# Mutating a nanobody against a Eubacteriales signal transducing protein

The target is a signal transducing protein from Eubacteriales, possibly a single domain of it.

Target sequence: MINHFGWSSLTCVYTTDDKNRIQETLYENNIPFKLSVKDLSIKNTFDLPYAGIGTNKLKLSYTFYVKKKDIEFALHLIK

Starting nanobody, numbered sequentially: QVQLQESGGGLVQAGGSLRLSCAASERLDNYNAVGWFRQAPGREREFLAQIDWSGGSTYYAESVKDRTTISRDNAKNTVYLEMNNLNADDTGIYFCAAVDAYVRGRAELFDYWGQGTQVTVSS

This is the structural model for those sequences.
């Protein structure tokens, strides 16, 4: 359960570049936000007939939350 | 609600340094940002420095960034402000503030404030 009571989800992104862009946009427009980071990585993988398969890379999701009053404005800014 | 208490103020000589402490009544990791502000007589509160509790990122006002350091001690629930090369324009009341969201450096975005500590810089 997300511990962001009183806040609405704004968007979810999967790259550091997108996270940084949204973060800076919210900062520049004085919109308070909360950020939840979830690790989606697969920790271990069986060896496959072709060698070298394992955990390929870190996979993170970034979910931004803003107050309900700010949702429409924030959505406009990040589109 | 957190109660914040600033300490370490007083009279300092021009060219000297200050080190202020902001002690919290509860764990500061419940909050996303802690900042320092100051207010000179007849002026608005001025942002000085901010530390984001998660990750420890810091942000400084351009006017003071070359002589100012914000730091934290998680075990003591304390945030520190160190400022060097003081001058008369640094005289004022210094405030610690906290908020439970990510913000940048605007007093109106911070919810919880200490009572302030006076710093007076003598020539």
């Amino acid at each position: 359960m997300i511990n962001h009571f009183g806040w609405s989800s704004l968007t979810c992104v999967y790259t550091t570049d997108d996270k940084n862009r949204i973060q800076e946009t919210l900062y520049e427009n004085n919109i308070p936000f909360k950020l939840s980071v979830k690790d989606l990585s697969i920790k271990n993988t069986f060896d496959l007939p072709y060698a070298g398969i394992g955990t390929n890379k870190l996979k993170l999701s970034y979910t931004f939350y803003v107050k309900k009053k700010d949702i429409e404005f924030a959505l406009h800014l990040i589109k | 609600q957190v109660q914040l208490q600033e300490s370490g103020g007083g009279l300092v000589q021009a060219g000297g340094s200050l080190r202020l402490s902001c002690a919290a009544s509860e764990r500061l990791d419940n909050y996303n940002a802690v900042g320092w502000f100051r207010q000179a007589p007849g002026r608005e509160r001025e942002f000085l420095a901010q530390i984001d509790w998660s990750g420890g990122s810091t942000y400084y006002a351009e006017s003071v960034k070359d002589r100012t350091t914000i730091s934290r001690d998680n075990a003591k629930n304390t945030v520190y402000l160190e400022m060097n090369n003081l001058n008369a324009d640094d005289t004022g009341i210094y405030f610690c503030a906290a908020v439970d969201a990510y913000v940048r450096g605007r007093a109106e975005l911070f919810d919880y404030w200490g009572q302030g500590t006076q710093v007076t810089v003598s020539s």

All structures and binding changes here are computed predictions, not experimental observations.

## 1. A101V

In the computational model, does the nanobody mutation A101V tighten or loosen the complex?

Result: It loosens it greatly. In the starting design, A101 in CDR3 rests against target W7. With valine, no reliable binding arrangement emerges, perhaps because a branched side chain needs more room than the tryptophan leaves.

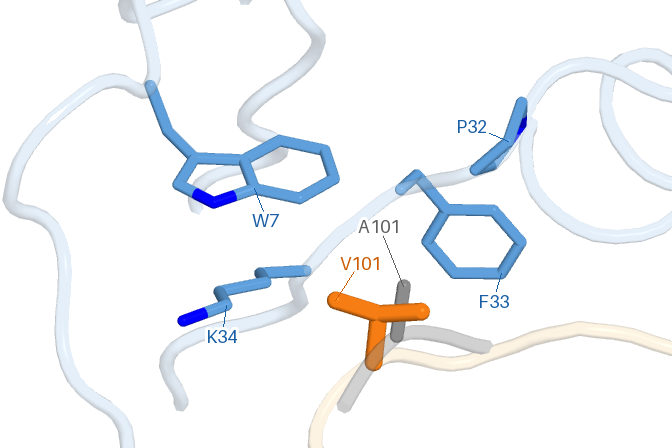
A101V near target W7, P32, F33 and K34, with the old side chain gray, the new one orange and target residues blue. Only one of the repeated predictions is pictured each time, with dashes for its possible hydrogen bonds; only those that persist from model to model count as bonds in the text.

## 2. Y102V

Is Y102V harmful or helpful to the predicted complex?

Result: Very harmful. CDR3's Y102 lies against target Y27, F33 and L35, and its backbone hydrogen-bonds to that of F33. The mutant cannot be placed with confidence; valine may be too short to cover this hydrophobic patch.

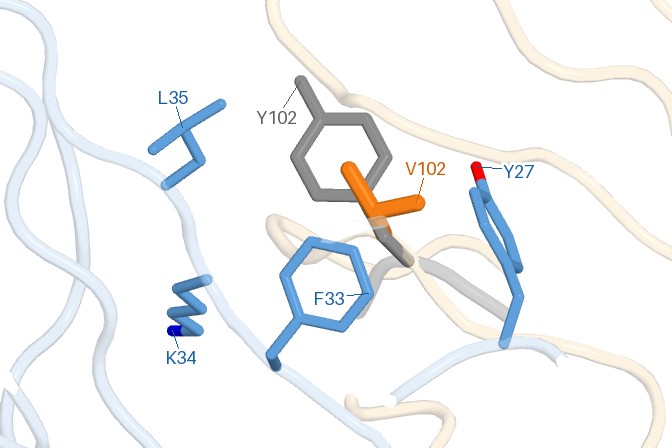
Y102V with target Y27, F33, K34 and L35.

## 3. V103P

Does V103P improve predicted recognition of the target?

Result: No, recognition is much worse. V103 in CDR3 contacts target P32, whereas the mutant has no dependable placement. Proline restricts the backbone and may distort the neighboring hydrogen bond to target F33.

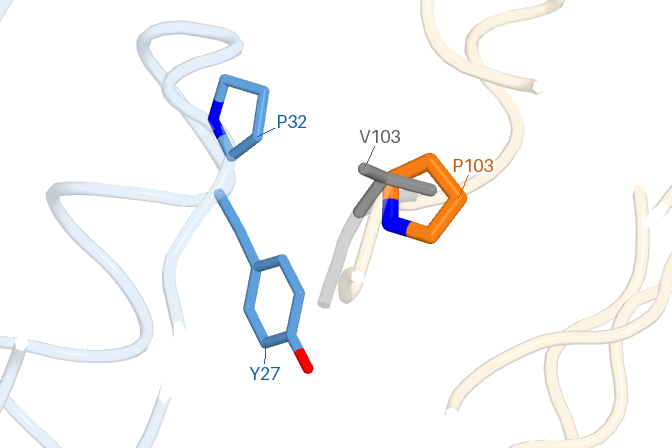
V103P laid onto the earlier pose, near target Y27 and P32.

## 4. R104S

Does R104S tighten or loosen the modelled complex?

Result: It loosens it sharply. CDR3's R104 forms a salt bridge with target E24 and leans on Y27, both helix residues. Serine lacks the charge and reach for this, which probably explains why its complex is uncertain.

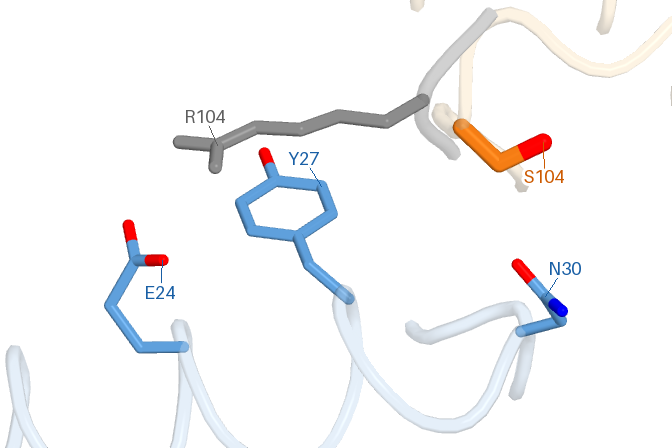
R104S laid onto the earlier pose, near target E24, Y27 and N30.

## 5. Y31N

Is Y31N predicted to harm or help binding?

Result: It helps. Neither tyrosine nor asparagine at this CDR1 position touches the target consistently, so contacts do not explain the gain. Y31N is carried forward into the best design so far.

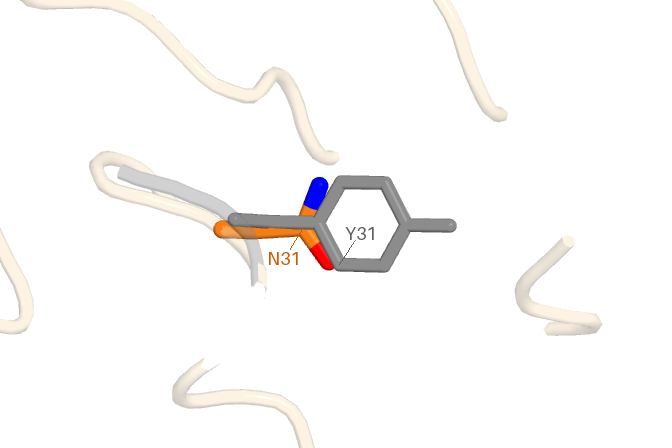
Y31N, with no target residue close enough to draw.

## 6. A101N, Y102P, V103T and R104K

Do A101N, Y102P, V103T and R104K together improve computed recognition?

Result: No, it falls far below the best design so far. The replaced CDR3 stretch touches target W7, E24, Y27, P32, F33 and L35, and the mutant finds no convincing fit. Losing so much of the contact surface at once is a plausible cause, but no single mutation can be blamed.

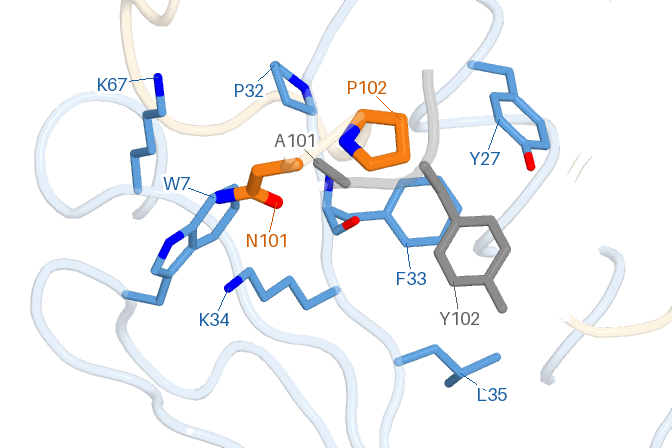
Y102P and A101N laid onto the earlier pose, near target W7, Y27, P32, F33, K34 and L35.

## 7. Y102R

In the model, does Y102R tighten or loosen the complex?

Result: It loosens it greatly. Tyrosine's fit against target Y27, F33 and L35 gives way to an unresolved arrangement. In this background, a flexible, charged side chain apparently cannot stand in for the ring.

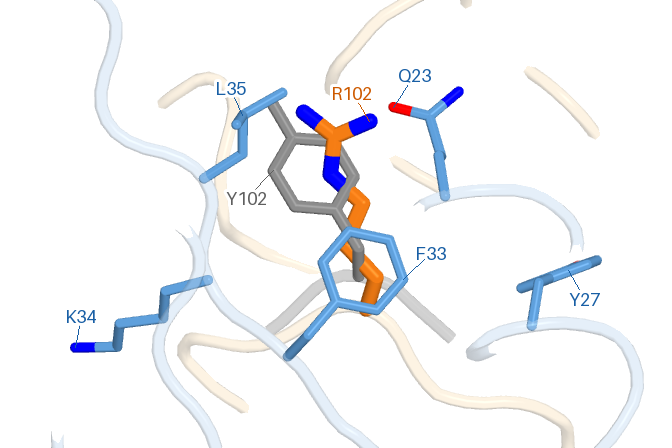
Y102R with target Q23, Y27, F33, K34 and L35.

## 8. Y102R, R106N, F110Y and D111E

Is the combination of Y102R, R106N, F110Y and D111E harmful or helpful to the predicted complex?

Result: Helpful, and all four CDR3 mutations are carried forward. R102 keeps tyrosine's contacts with target Y27, F33 and L35, including the backbone hydrogen bond. N106 hydrogen-bonds to target N30, which arginine simply lay against. Positions 110 and 111 make no lasting target contact before or after. Meanwhile, nanobody N31 now meets target K34 and hydrogen-bonds to the backbone of L35.

Since Y102R alone fares badly, its acceptance here seems to depend on one or more of its companions.

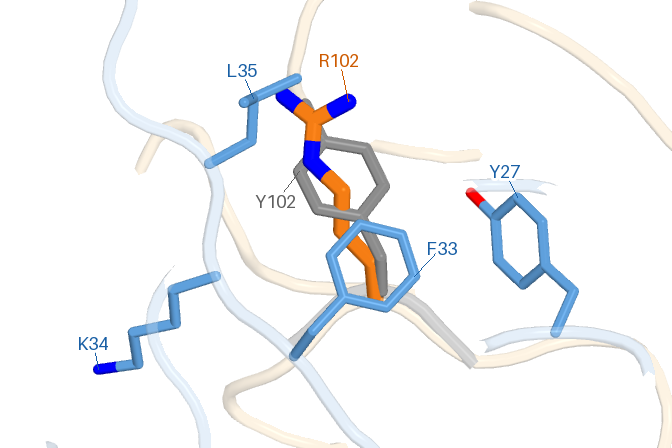
Y102R in the combined mutant, with target Y27, F33, K34 and L35.

## 9. N31A, A101T, R104K and L109M

Do N31A, A101T, R104K and L109M improve predicted recognition?

Result: No, it worsens greatly, with no trustworthy complex. Alanine cannot make N31's side-chain hydrogen bonds, threonine adds branching beside target W7 and P32, and lysine changes the group paired with target E24. Methionine replaces CDR3's L109, which touches target N30 and P32. Any of these could contribute.

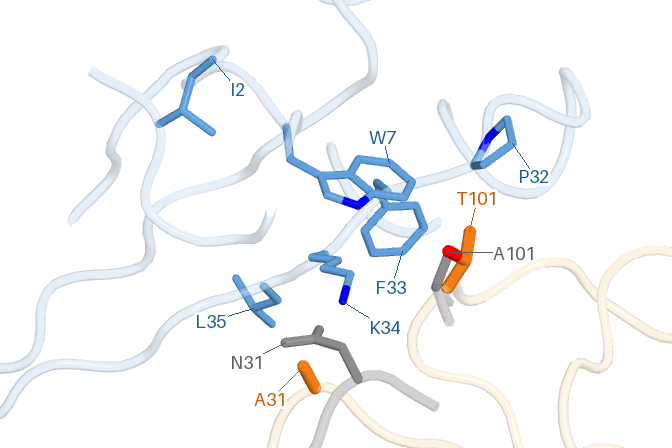
A101T and N31A with target I2, W7, P32, F33, K34 and L35.

## 10. V103F

Does V103F tighten or loosen the computed complex?

Result: It loosens it severely. Valine sits against target P32, but the mutant has no clear binding position. Phenylalanine is also hydrophobic, so its bulk is the likelier problem.

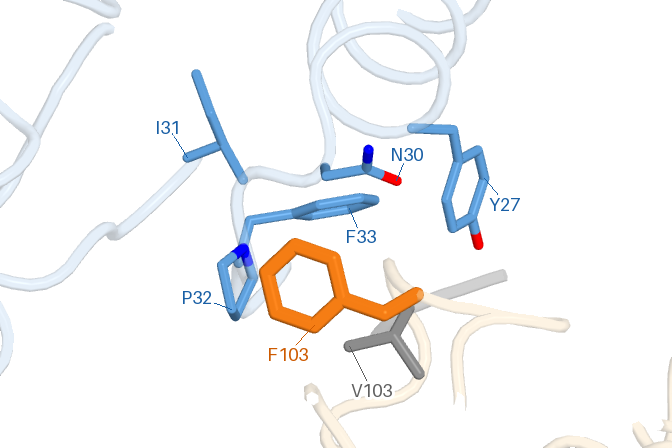
V103F laid onto the earlier pose, near target Y27, N30, I31, P32 and F33.

## 11. N31M

Is N31M harmful or helpful in the model?

Result: Very harmful, leaving the complex poorly defined. N31 touches target K34 and hydrogen-bonds to the L35 backbone. Methionine has no amide group, suggesting that this polar contact now matters.

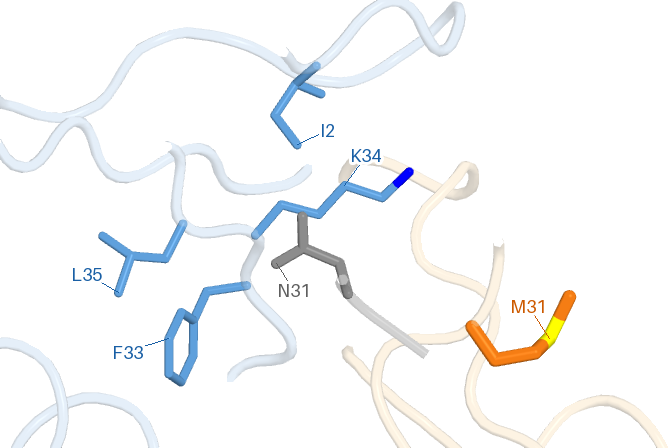
N31M laid onto the earlier pose, near target I2, F33, K34 and L35.

## 12. D100V

Does D100V confer better predicted recognition?

Result: No, recognition drops steeply. In the best design so far, CDR3's D100 forms a salt bridge with target K34. Valine only grazes target W7 and K34, so losing the charge pairing is the likely cause.

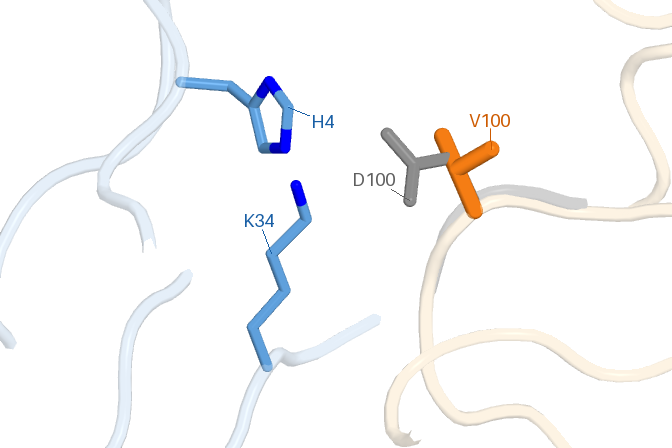
D100V with target H4 and K34.

## 13. R102P

Is R102P expected to tighten or loosen the complex?

Result: It loosens it greatly, and no credible arrangement is found. Proline lacks arginine's reach across target Y27, F33 and L35. It also has no backbone NH, which may compromise the pairing with F33.

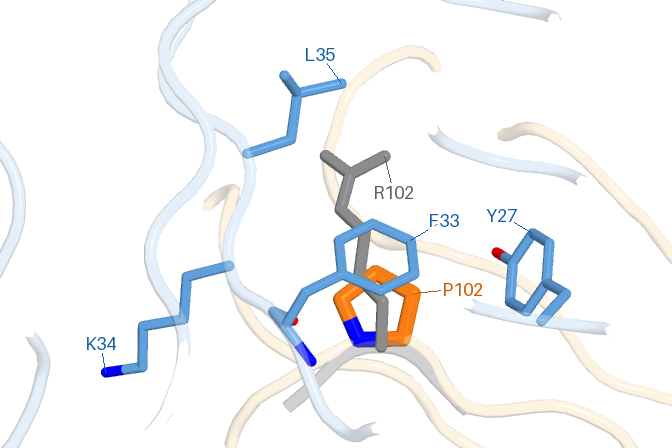
R102P with target Y27, F33, K34 and L35.

## 14. N31M, D52T, R102F and L109I

Are N31M, D52T, R102F and L109I together harmful or helpful to predicted binding?

Result: Harmful, and the nanobody shifts on the target. M31 loses asparagine's contacts with target K34 and L35, while T52 in CDR2 loses aspartate's faint touch on target Y27. F102 keeps its contact and backbone bond with target F33 but leaves Y27 and L35. I109 meets target W7, P32 and K67 in place of N30 and P32.

Nanobody A101 now touches target K34 and E111 forms a salt bridge with it, but R104's bridge to target E24 breaks. The new contacts apparently do not repay the losses, though no mutation's share is isolated.

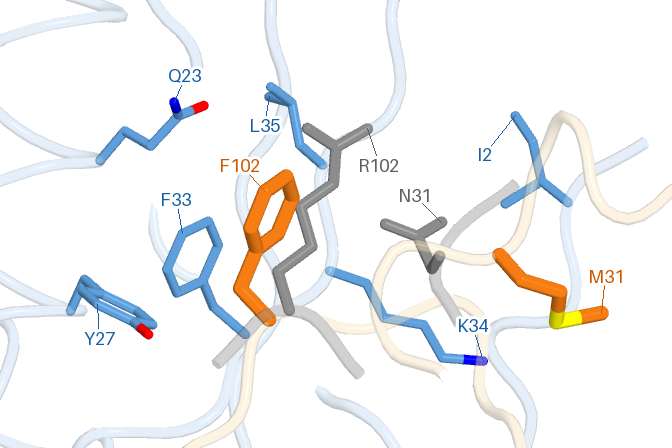
R102F and N31M with target I2, Q23, Y27, F33, K34 and L35.

## 15. D29S

Does D29S improve recognition in the model?

Result: Yes, and it is carried forward. The mutation removes a negative charge from CDR1, but neither residue makes a persistent target contact, so the reason is unclear.

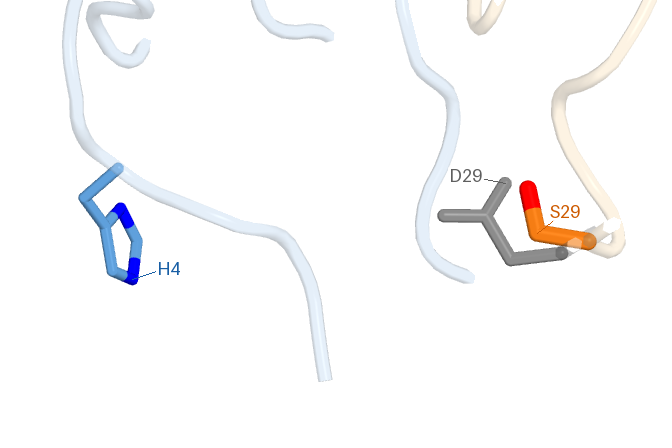
D29S near target H4.

## 16. N106S

Does N106S tighten or loosen the predicted complex?

Result: It loosens it. In the best design so far, N106 now only brushes target N30, and the shorter serine does likewise. The contacts do not account for the loss, and asparagine stays.

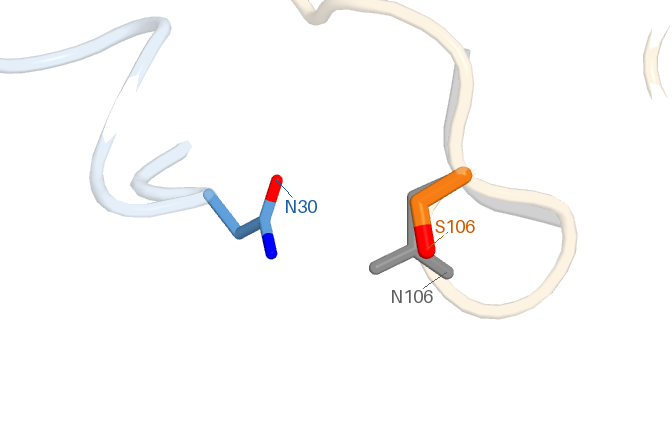
N106S beside target N30.

## The best design overall

Mutant 15 is best, carrying D29S, Y31N, Y102R, R106N, F110Y and D111E. It is predicted to bind far better than the start, with a confidently modelled interface.

Its sequence: QVQLQESGGGLVQAGGSLRLSCAASERLSNNNAVGWFRQAPGREREFLAQIDWSGGSTYYAESVKDRTTISRDNAKNTVYLEMNNLNADDTGIYFCAAVDARVRGNAELYEYWGQGTQVTVSS

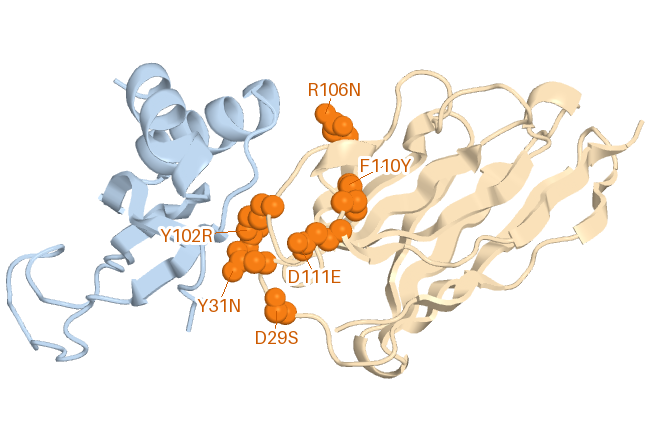
The final complex, with the target pale blue, the nanobody pale orange and side chains that differ from the start as orange spheres.

## What does this target want from a binder?

The predictions favor a CDR3 that follows target residues P32 to L35 and reaches the nearby helix. Opposite charges flank the contact: nanobody D100 pairs with target K34, and R104 with target E24 while touching Y27.

Between them, the model prefers a small alanine at 101 against target W7 and a compact valine at 103 against target P32. Position 102 appears to need a long or large side chain spanning target Y27, F33 and L35, plus a backbone bond to F33. Tyrosine serves in the starting design, and arginine only alongside its accompanying mutations.

At the edges, nanobody N31 supplies a hydrogen bond to the target L35 backbone, and L109 covers target N30 and P32, though it is never changed alone. Serine at 29 and asparagine at 106 are favored for reasons the contacts leave open.

The predictions argue against proline at 102 or 103, valine at 102, extra bulk at 101 or 103, methionine at 31, and removing either salt bridge.